Engineer: The target is a DUF3892 domain-containing protein from Microcystis aeruginosa EAWAG127a, possibly just one domain of it.

Target: MQLIEAMATDRARRVTTKYGERTVIDCVRRDNGEKVTVWRGGDDEYSQKHVIRNARLTLTLDNKGKYSLVEDPNLVNLGQPYPLKPCR

Starting nanobody, numbered sequentially: QVQLQESGGGSVQAGGSLKLSCAASGRTIDLYTMGWFRQAPGQDREFVATINPFGDTYYADSVKGRFTISRDNAKNTGYLQMNSLKPEDTAVYYCAALQFGGFKNPRDFDYWGQGTQVTVSS

Here is the predicted structure of the unmutated complex.
């Protein structure tokens, strides 16, 4: 498992699939500039509140090549929107 | 669509300095890697420098320590400060922008300026 810095290129968005709604996060990976797409559940309140355009994200990359978003526990515990610090 | 326009080129004596600017329009480029490439007559286009959205910079070995790439996202503009110029730095300098991919290959860059001439005399 590897930690990766990335930046959201757009706000997290909901998409409808044949398996239900999902949340999609598009971002750019810091170290190599590759496009990364992270898929999350359709009721993903964390991403909808906190992943905005140019938000800095931490991702995990597993040995199968799957990217996952690392949630900031301070944001999860606040109960209010607290945007991730955007890259400026 | 992004449009790029270079400025600041000209003639200078060896050892002198120039600062190039690259004004972008059509789209905010804060999420793009900006780069500078150069081409001397009869040669291939050569990587000079890039700056990514995180502020990381990369330079060709031939310009390290002499050139500094920067950007001002509020002005949608990139810059190349060129110090200690040498006659071998004489070229047309191109600004370029890339959203995804590698940082050194001109084939990866999606948008290009028209170029600005830099001439360094002995």
């Amino acid at each position: 498992m590897q930690l990766i810095e990335a930046m959201a290129t757009d706000r997290a968005r909901r998409v409808t699939t044949k398996y239900g709604e999902r949340t999609v996060i598009d971002c750019v990976r810091r170290d190599n500039g590759e496009k990364v797409t992270v898929w999350r559940g359709g009721d993903d309140e964390y991403s909808q509140k906190h992943v905005i355009r140019n938000a800095r994200l931490t991702l995990t990359l597993d040995n199968k090549g799957k990217y996952s978003l690392v949630e900031d526990p301070n944001l999860v515990n606040l109960g209010q929107p607290y945007p991730l610090k955007p890259c400026r | 669509q992004v449009q790029l326009q270079e400025s600041g080129g000209g003639s200078v004596q060896a050892g002198g300095s120039l600062k190039l600017s690259c004004a972008a329009s059509g789209r905010t480029i804060d999420l793009y890697t900006m780069g500078w490439f150069r081409q001397a007559p009869g040669q291939d286009r050569e990587f000079v420098a890039t700056i990514n959205p995180f502020g990381d910079t990369y330079y060709a070995d031939s310009v390290k320590g002499r050139f500094t790439i920067s950007r001002d996202n509020a002005k949608n503009t990139g810059y190349l400060q060129m110090n200690s110029l040498k006659p071998e730095d004489t070229a047309v300098y191109y600004c370029a922008a890339l959203q995804f991919g590698g940082f050194k290959n001109p084939r990866d860059f999606d948008y290009w300026g028209q170029g600005t001439q830099v001439t360094v005399s002995s």

What is the site like?

Analyst: Target strands supply Ala6, Met7, Val28, Arg29, Gly33, Lys35, Asn54 and Arg56, while loops add Thr9, Arg30, Asn32 and Arg53. All structures and binding effects here are a model's predictions, presumably reasonable but not measured.

Engineer: Each step modifies the reference, the best design so far. First come Gln99His and Gly101Leu in CDR3. Gln99 grazes target Thr9, Val28 and Gly33, and Gly101 hydrogen-bonds to Gly33, backbone to backbone. Does the binder attach better?

Analyst: No, it is predicted to attach far less well, with no reliable pose. Either substitution, or the pair, may disturb the loop beside Gly33.

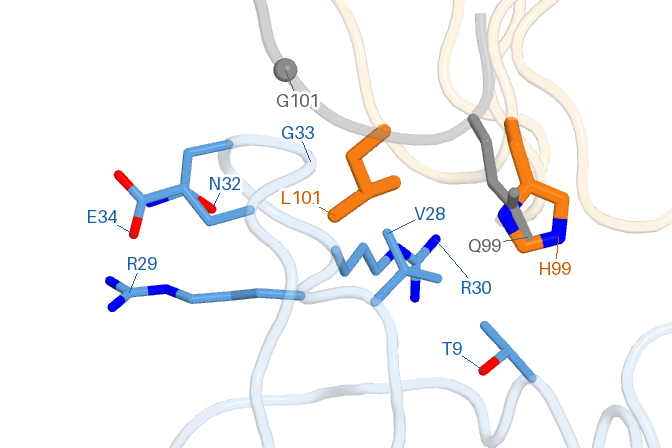
Gln99His and Gly101Leu overlaid near Val28 and Gly33, with old side chains gray, new ones orange and target residues blue. Only one of the repeated predictions is pictured each time, with dashes for its possible hydrogen bonds; the text follows the consensus of the predictions, so the two can differ.

Engineer: Next are Asp56Trp, Gly101Arg and Phe103Asn. CDR2's Asp56 forms a salt bridge with target Arg30, Gly101 bonds to Gly33, and Phe103 lies against Asn32 and Gly33. What is your estimate?

Analyst: Binding weakens greatly, by this estimate, and the placement becomes uncertain. Losing an acid and adding arginine plausibly suits this basic surface poorly.

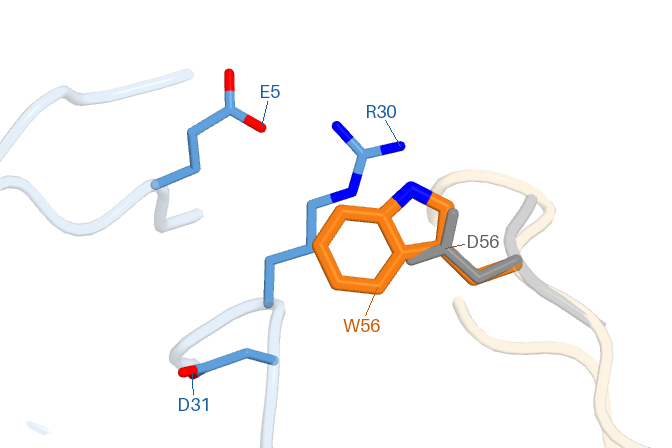
Asp56Trp overlaid near target Arg30 and Asp31.

Engineer: Take Leu31Pro, Asp56Tyr and Phe100Leu. CDR1's Leu31 contacts target Met7, Thr9, Arg53 and Asn54, Asp56 pairs with Arg30, and Phe100 covers Thr9, Val28 and Lys35. Can this variant out-bind the reference?

Analyst: No, it falls far short in the prediction, without a dependable pose. Three contact residues change together, so none can be singled out.

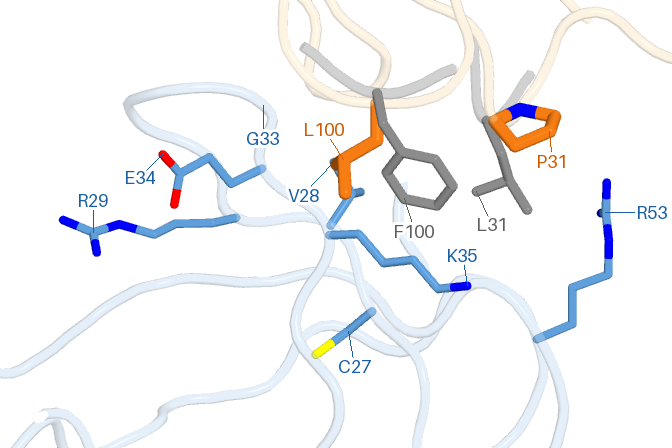
Phe100Leu and Leu31Pro overlaid near target Val28, Lys35 and Arg53.

Engineer: What happens to binding with Phe103Tyr and Asn105Ser? Phe103 rests on target Asn32 and Gly33, while Asn105 has no lasting contact.

Analyst: It likely goes up, and both mutations are kept. Tyr103 only brushes Asn32 and Ser105 stays clear, but binder Phe54 gains packing on target Arg56. A subtle repositioning may be responsible.

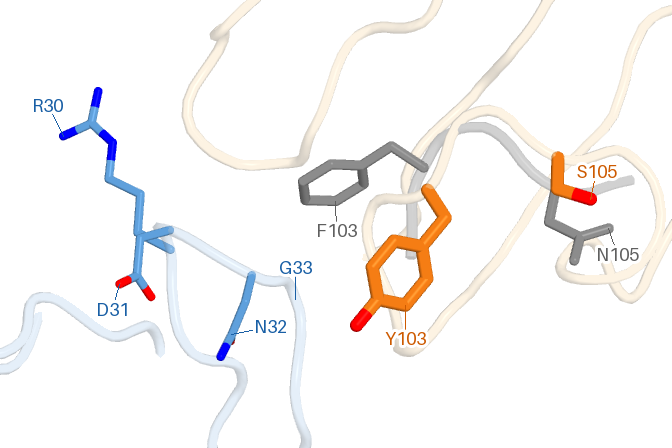
Phe103Tyr and Asn105Ser with target Arg30, Asn32 and Gly33.

Engineer: Are Leu98Arg and Phe100Tyr beneficial? Leu98 makes no stable contact, and Phe100 sits on target Thr9, Val28 and Lys35.

Analyst: Yes, they are predicted to be, and both join the reference. Tyr100 preserves the packing and adds a hydrogen bond to Thr9, so a ring with a hydroxyl seems to suit this partly polar patch. Arg98 stays off the target but could contribute indirectly.

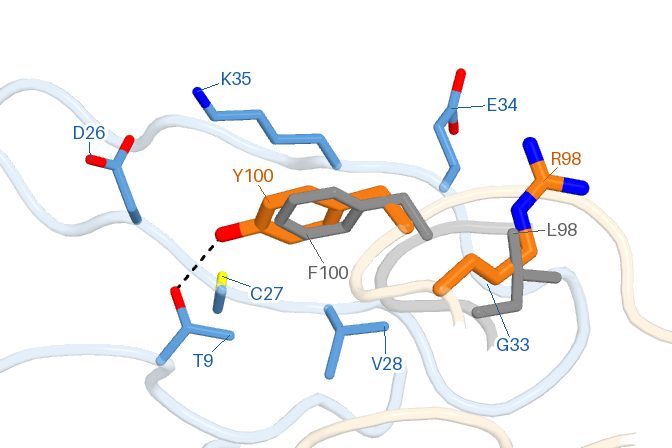
Phe100Tyr and Leu98Arg with target Thr9, Val28 and Lys35.

Engineer: Now Tyr58Leu, Tyr103His and Phe109Tyr. In this reference, Tyr103 hydrogen-bonds to the target backbone at Arg29, Arg30 and Gly33 and packs against that loop. The other two lack stable contacts. Is attachment better?

Analyst: No, it is modelled as weaker. None of the new residues holds a contact. Histidine is probably too short to replace the reach of tyrosine's hydroxyl.

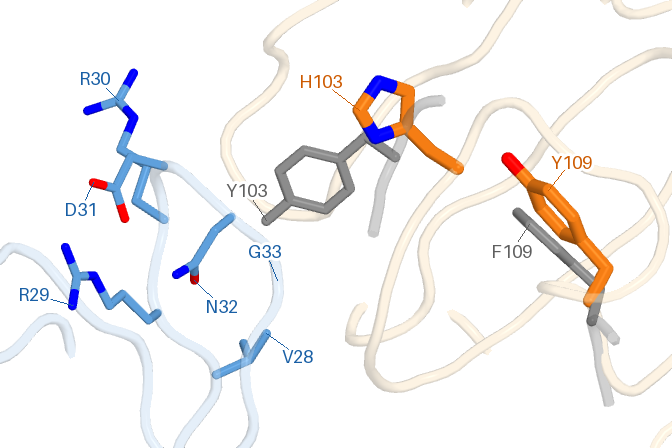
Tyr103His and Phe109Tyr with target Arg29, Arg30 and Gly33.

Engineer: How do you estimate Asp30Gln, Asn52Ser and Gly102Ile? Binder Asp30 has a salt bridge to target Arg53, Asn52 skims Arg30, and Gly102 skims Asn32.

Analyst: They sharply weaken predicted binding, leaving no trustworthy pose. Glutamine cannot supply the charge for Arg53, and branched isoleucine may strain a loop shaped around glycine.

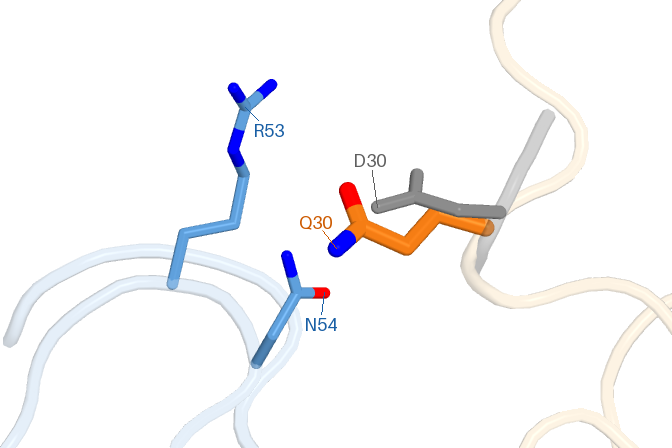
Asp30Gln with target Arg53 and Asn54.

Engineer: Can Gln99Glu with Tyr103Leu out-bind the reference? Gln99 lightly touches target Thr9 and Val28, and Tyr103 bonds to the backbone around Arg30.

Analyst: No, it is computed to fall far short. Neither new residue engages, and the Tyr100–Thr9 and Gly101–Gly33 bonds disappear, despite new contacts from binder Asp30 and Phe54. Leucine's side chain cannot hydrogen-bond, which may loosen CDR3.

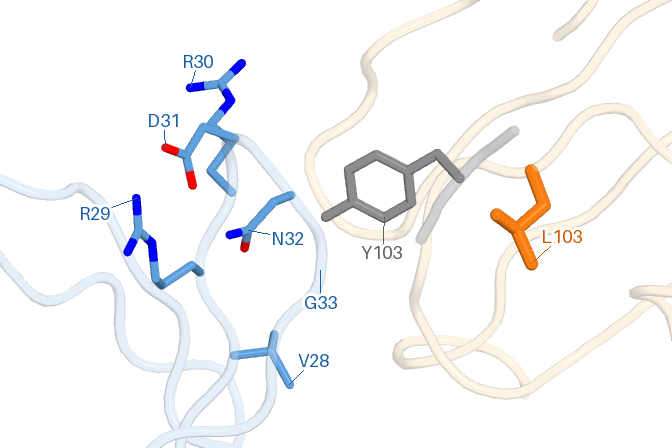
Tyr103Leu with target Arg29, Arg30 and Gly33.

Engineer: What happens with Pro53Leu and Gln99Glu? Binder Pro53 lies on target Met7, and Gln99 is at the edge of Thr9 and Val28.

Analyst: Binding likely stays put, so neither is kept. Leu53 still meets Met7, and Glu99 makes no contact. Binder Phe54 gains Arg29, but Leu31 loses Met7 and Asn54, and Tyr100 loses its Thr9 bond. Glu99 looks tolerable, pointing to Tyr103Leu as the previous step's problem.

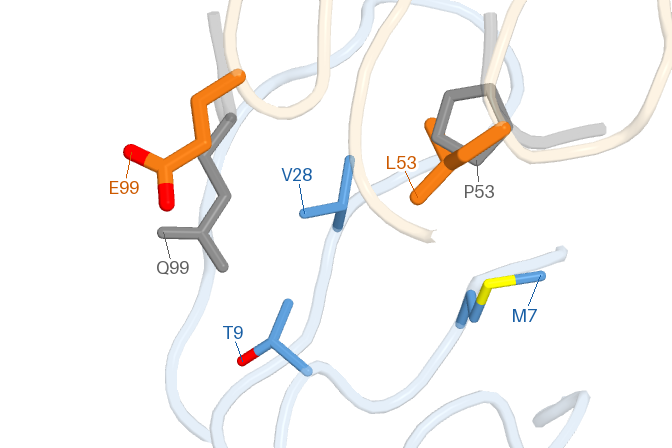
Pro53Leu and Gln99Glu with target Met7, Thr9 and Val28.

Engineer: Would Phe54Asp and Tyr103Phe be beneficial? Phe54 spans target Ala6, Met7, Arg30 and Arg56, while Tyr103 bonds to the Arg30 loop.

Analyst: No, they look strongly detrimental in the model, which finds no convincing pose. The starting design docks with Phe103, so I suspect Phe54Asp more. Even beside arginines, a small acid is unlikely to replace a broad nonpolar ring.

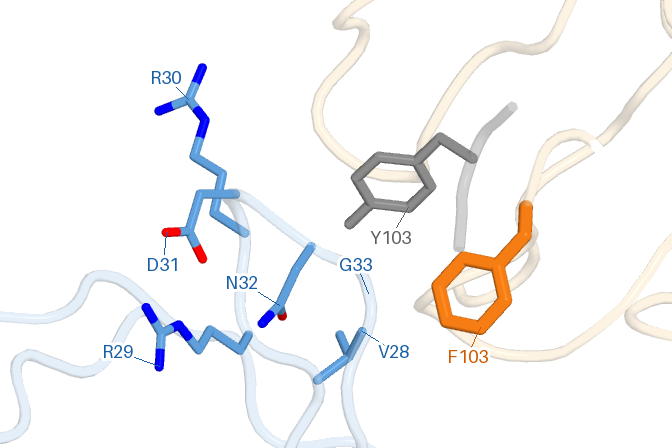
Tyr103Phe overlaid near target Arg29, Arg30 and Gly33.

Engineer: Consider Pro53Leu, Gly55Asp and Gly101Leu. Pro53 touches target Met7, Gly55 has no regular partner, and Gly101 has its backbone bond to Gly33. Does the binder attach better?

Analyst: Yes, it is predicted to, and all three carry forward. Leu53 stays on Met7, Asp55 approaches Arg56, and Leu101 trades the backbone bond for packing on Asn32 and Gly33. Binder Thr28 gains a bond to Arg53, although Leu31 and Tyr100 shed the same contacts as in the earlier Pro53Leu variant. Charge attraction and added packing may both help. Leu101 is evidently acceptable here, so the first step's loss may involve His99 or the different background.

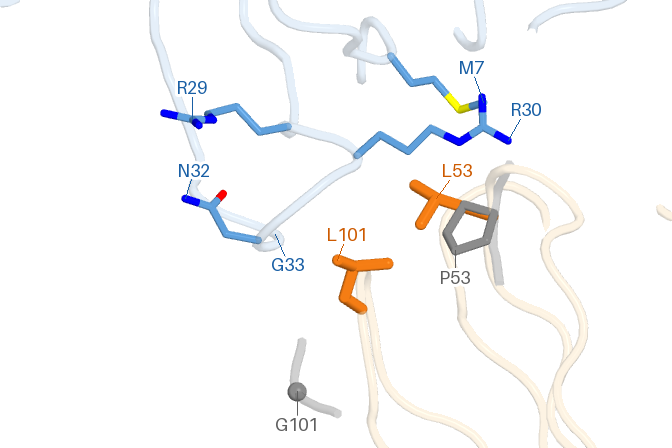
Gly101Leu and Pro53Leu with target Met7, Asn32 and Gly33.

Engineer: What is your estimate for Gln99Glu, Asp108Glu and Phe109Tyr? None of those positions now holds a target contact.

Analyst: They preserve binding, by this estimate, and the reference stands. Binder Leu31 regains Met7, but the new side chains remain off the target, which may explain the tie.

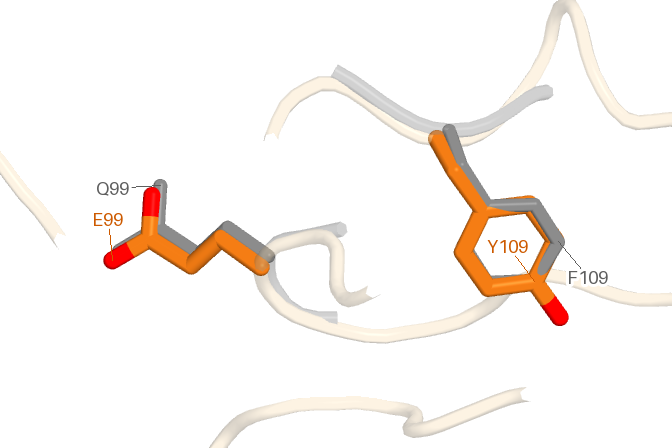
Gln99Glu and Phe109Tyr, with no target residue near enough to draw.

Engineer: Can Asp30Tyr, Leu53Glu and Tyr100Met beat the reference? Asp30 pairs with target Arg53 and contacts Asn54, Leu53 rests on Met7, and Tyr100 covers Thr9, Val28 and Lys35.

Analyst: No, predicted binding falls far short, with no credible pose. Removing a salt bridge, placing charge against methionine and losing a flat ring could each hurt.

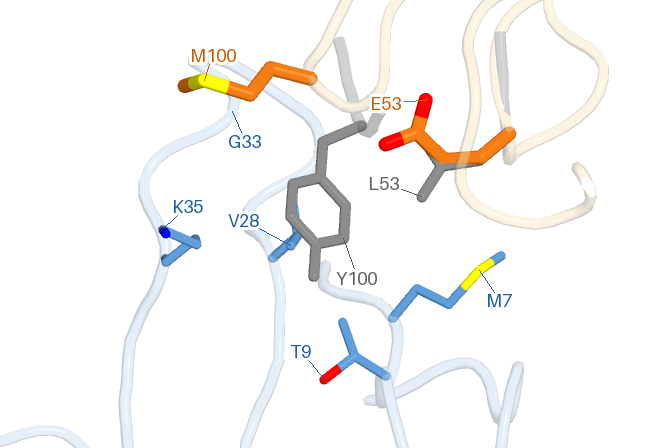
Tyr100Met and Leu53Glu overlaid near target Met7, Val28 and Lys35.

Engineer: What happens with Asp30Asn and Tyr100Ile, which alter those same contacts with target Arg53 and the Val28 patch?

Analyst: Binding likely drops steeply, and the pose is again unresolved. Asparagine keeps aspartate's shape without its charge, while isoleucine is nonpolar but not flat. Either difference may matter.

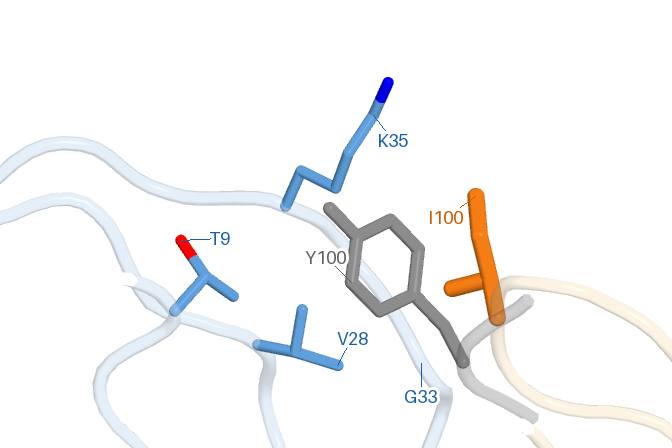
Tyr100Ile overlaid near target Thr9, Val28 and Lys35.

Engineer: Are Arg98Asn, Tyr100Phe and Leu101Gly beneficial? Arg98 has no stable partner, Tyr100 lies on the target's Val28 patch, and Leu101 meets Asn32 and Gly33.

Analyst: No, they are predicted to be detrimental. Asn98 stays clear, Phe100 keeps the packing, and Gly101 restores the backbone bond. Other contacts shift, with binder Thr28 losing Arg53 and Phe54 losing Arg29. Leucine's packing may be worth more than glycine's bond, though that is not isolated.

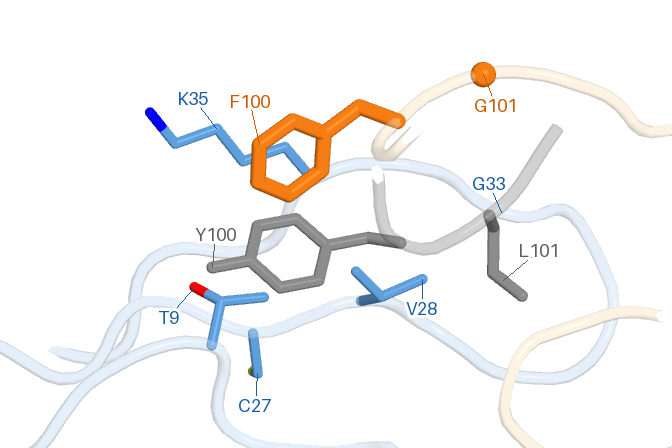
Tyr100Phe and Leu101Gly with target Thr9, Val28 and Gly33.

Engineer: Is attachment better after Asp55Leu, Tyr100Leu and Tyr103Asp? Asp55 grazes target Arg56, Tyr100 covers Thr9, Val28 and Lys35, and Tyr103 now has no persistent contact.

Analyst: No, it is expected to be far weaker, with no settled pose. Every variant lacking a ring at binder position 100 has fared this way, though always with other mutations present.

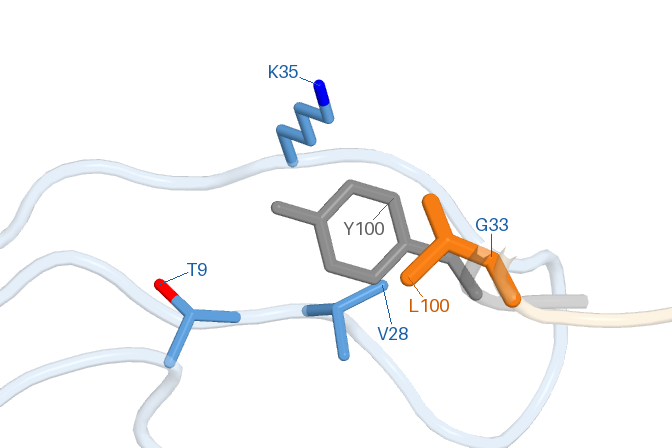
Tyr100Leu with target Thr9, Val28 and Lys35.

Engineer: How do you estimate Gln99Glu, Lys104Arg and Asp108Glu? None of these binder residues steadily touches the target.

Analyst: They strengthen binding, by this estimate, and are kept. The new residues make no contacts either, so the interface offers no direct explanation. The earlier tie had both glutamates with Phe109Tyr instead of Lys104Arg, suggesting that Arg104 or retaining Phe109 matters, perhaps through loop shape.

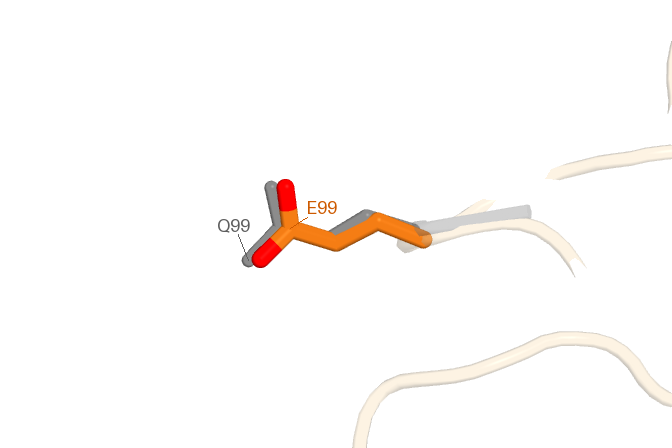
Gln99Glu, with no target residue close enough to show.

Engineer: Which design is best overall?

Analyst: That last variant, which is predicted to bind far better than the start, with a confidently modelled interface.

Final sequence: QVQLQESGGGSVQAGGSLKLSCAASGRTIDLYTMGWFRQAPGQDREFVATINLFDDTYYADSVKGRFTISRDNAKNTGYLQMNSLKPEDTAVYYCAAREYLGYRSPREFDYWGQGTQVTVSS

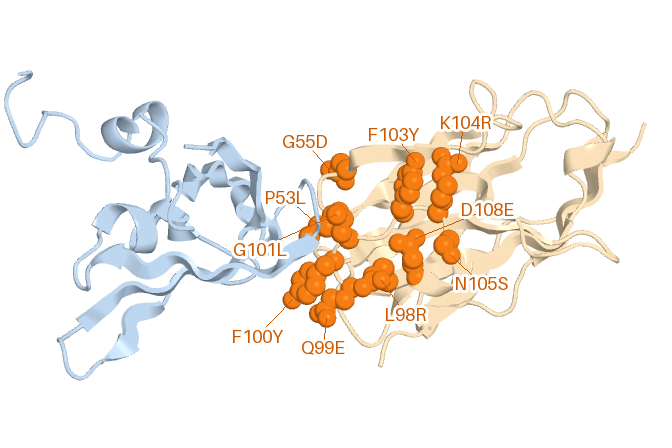
The final complex, with the target pale blue, the binder pale orange and changed side chains as orange spheres.

Engineer: So what does this target want from a binder?

Analyst: The predictions favor acids facing its arginines, with nonpolar packing between them. In the final model, binder Asp30 pairs with target Arg53, Asp55 with Arg56, and Asp56 with Arg30. Binder Leu31, Leu53 and Phe54 gather around target Met7, with Phe54 also reaching Ala6, Arg29 and Arg30. Position 100 appears to need an aromatic ring over Thr9, Val28 and Lys35, and Leu101 suits Asn32 and Gly33. Tyrosine is the favored choice at binder position 103, despite its lack of a steady final contact.

The predictions argue against neutralizing those acids, putting charge at binder positions 53 or 54, or removing the rings at 100 and 103. Since the mutations all come in groups, each single-position preference remains an inference.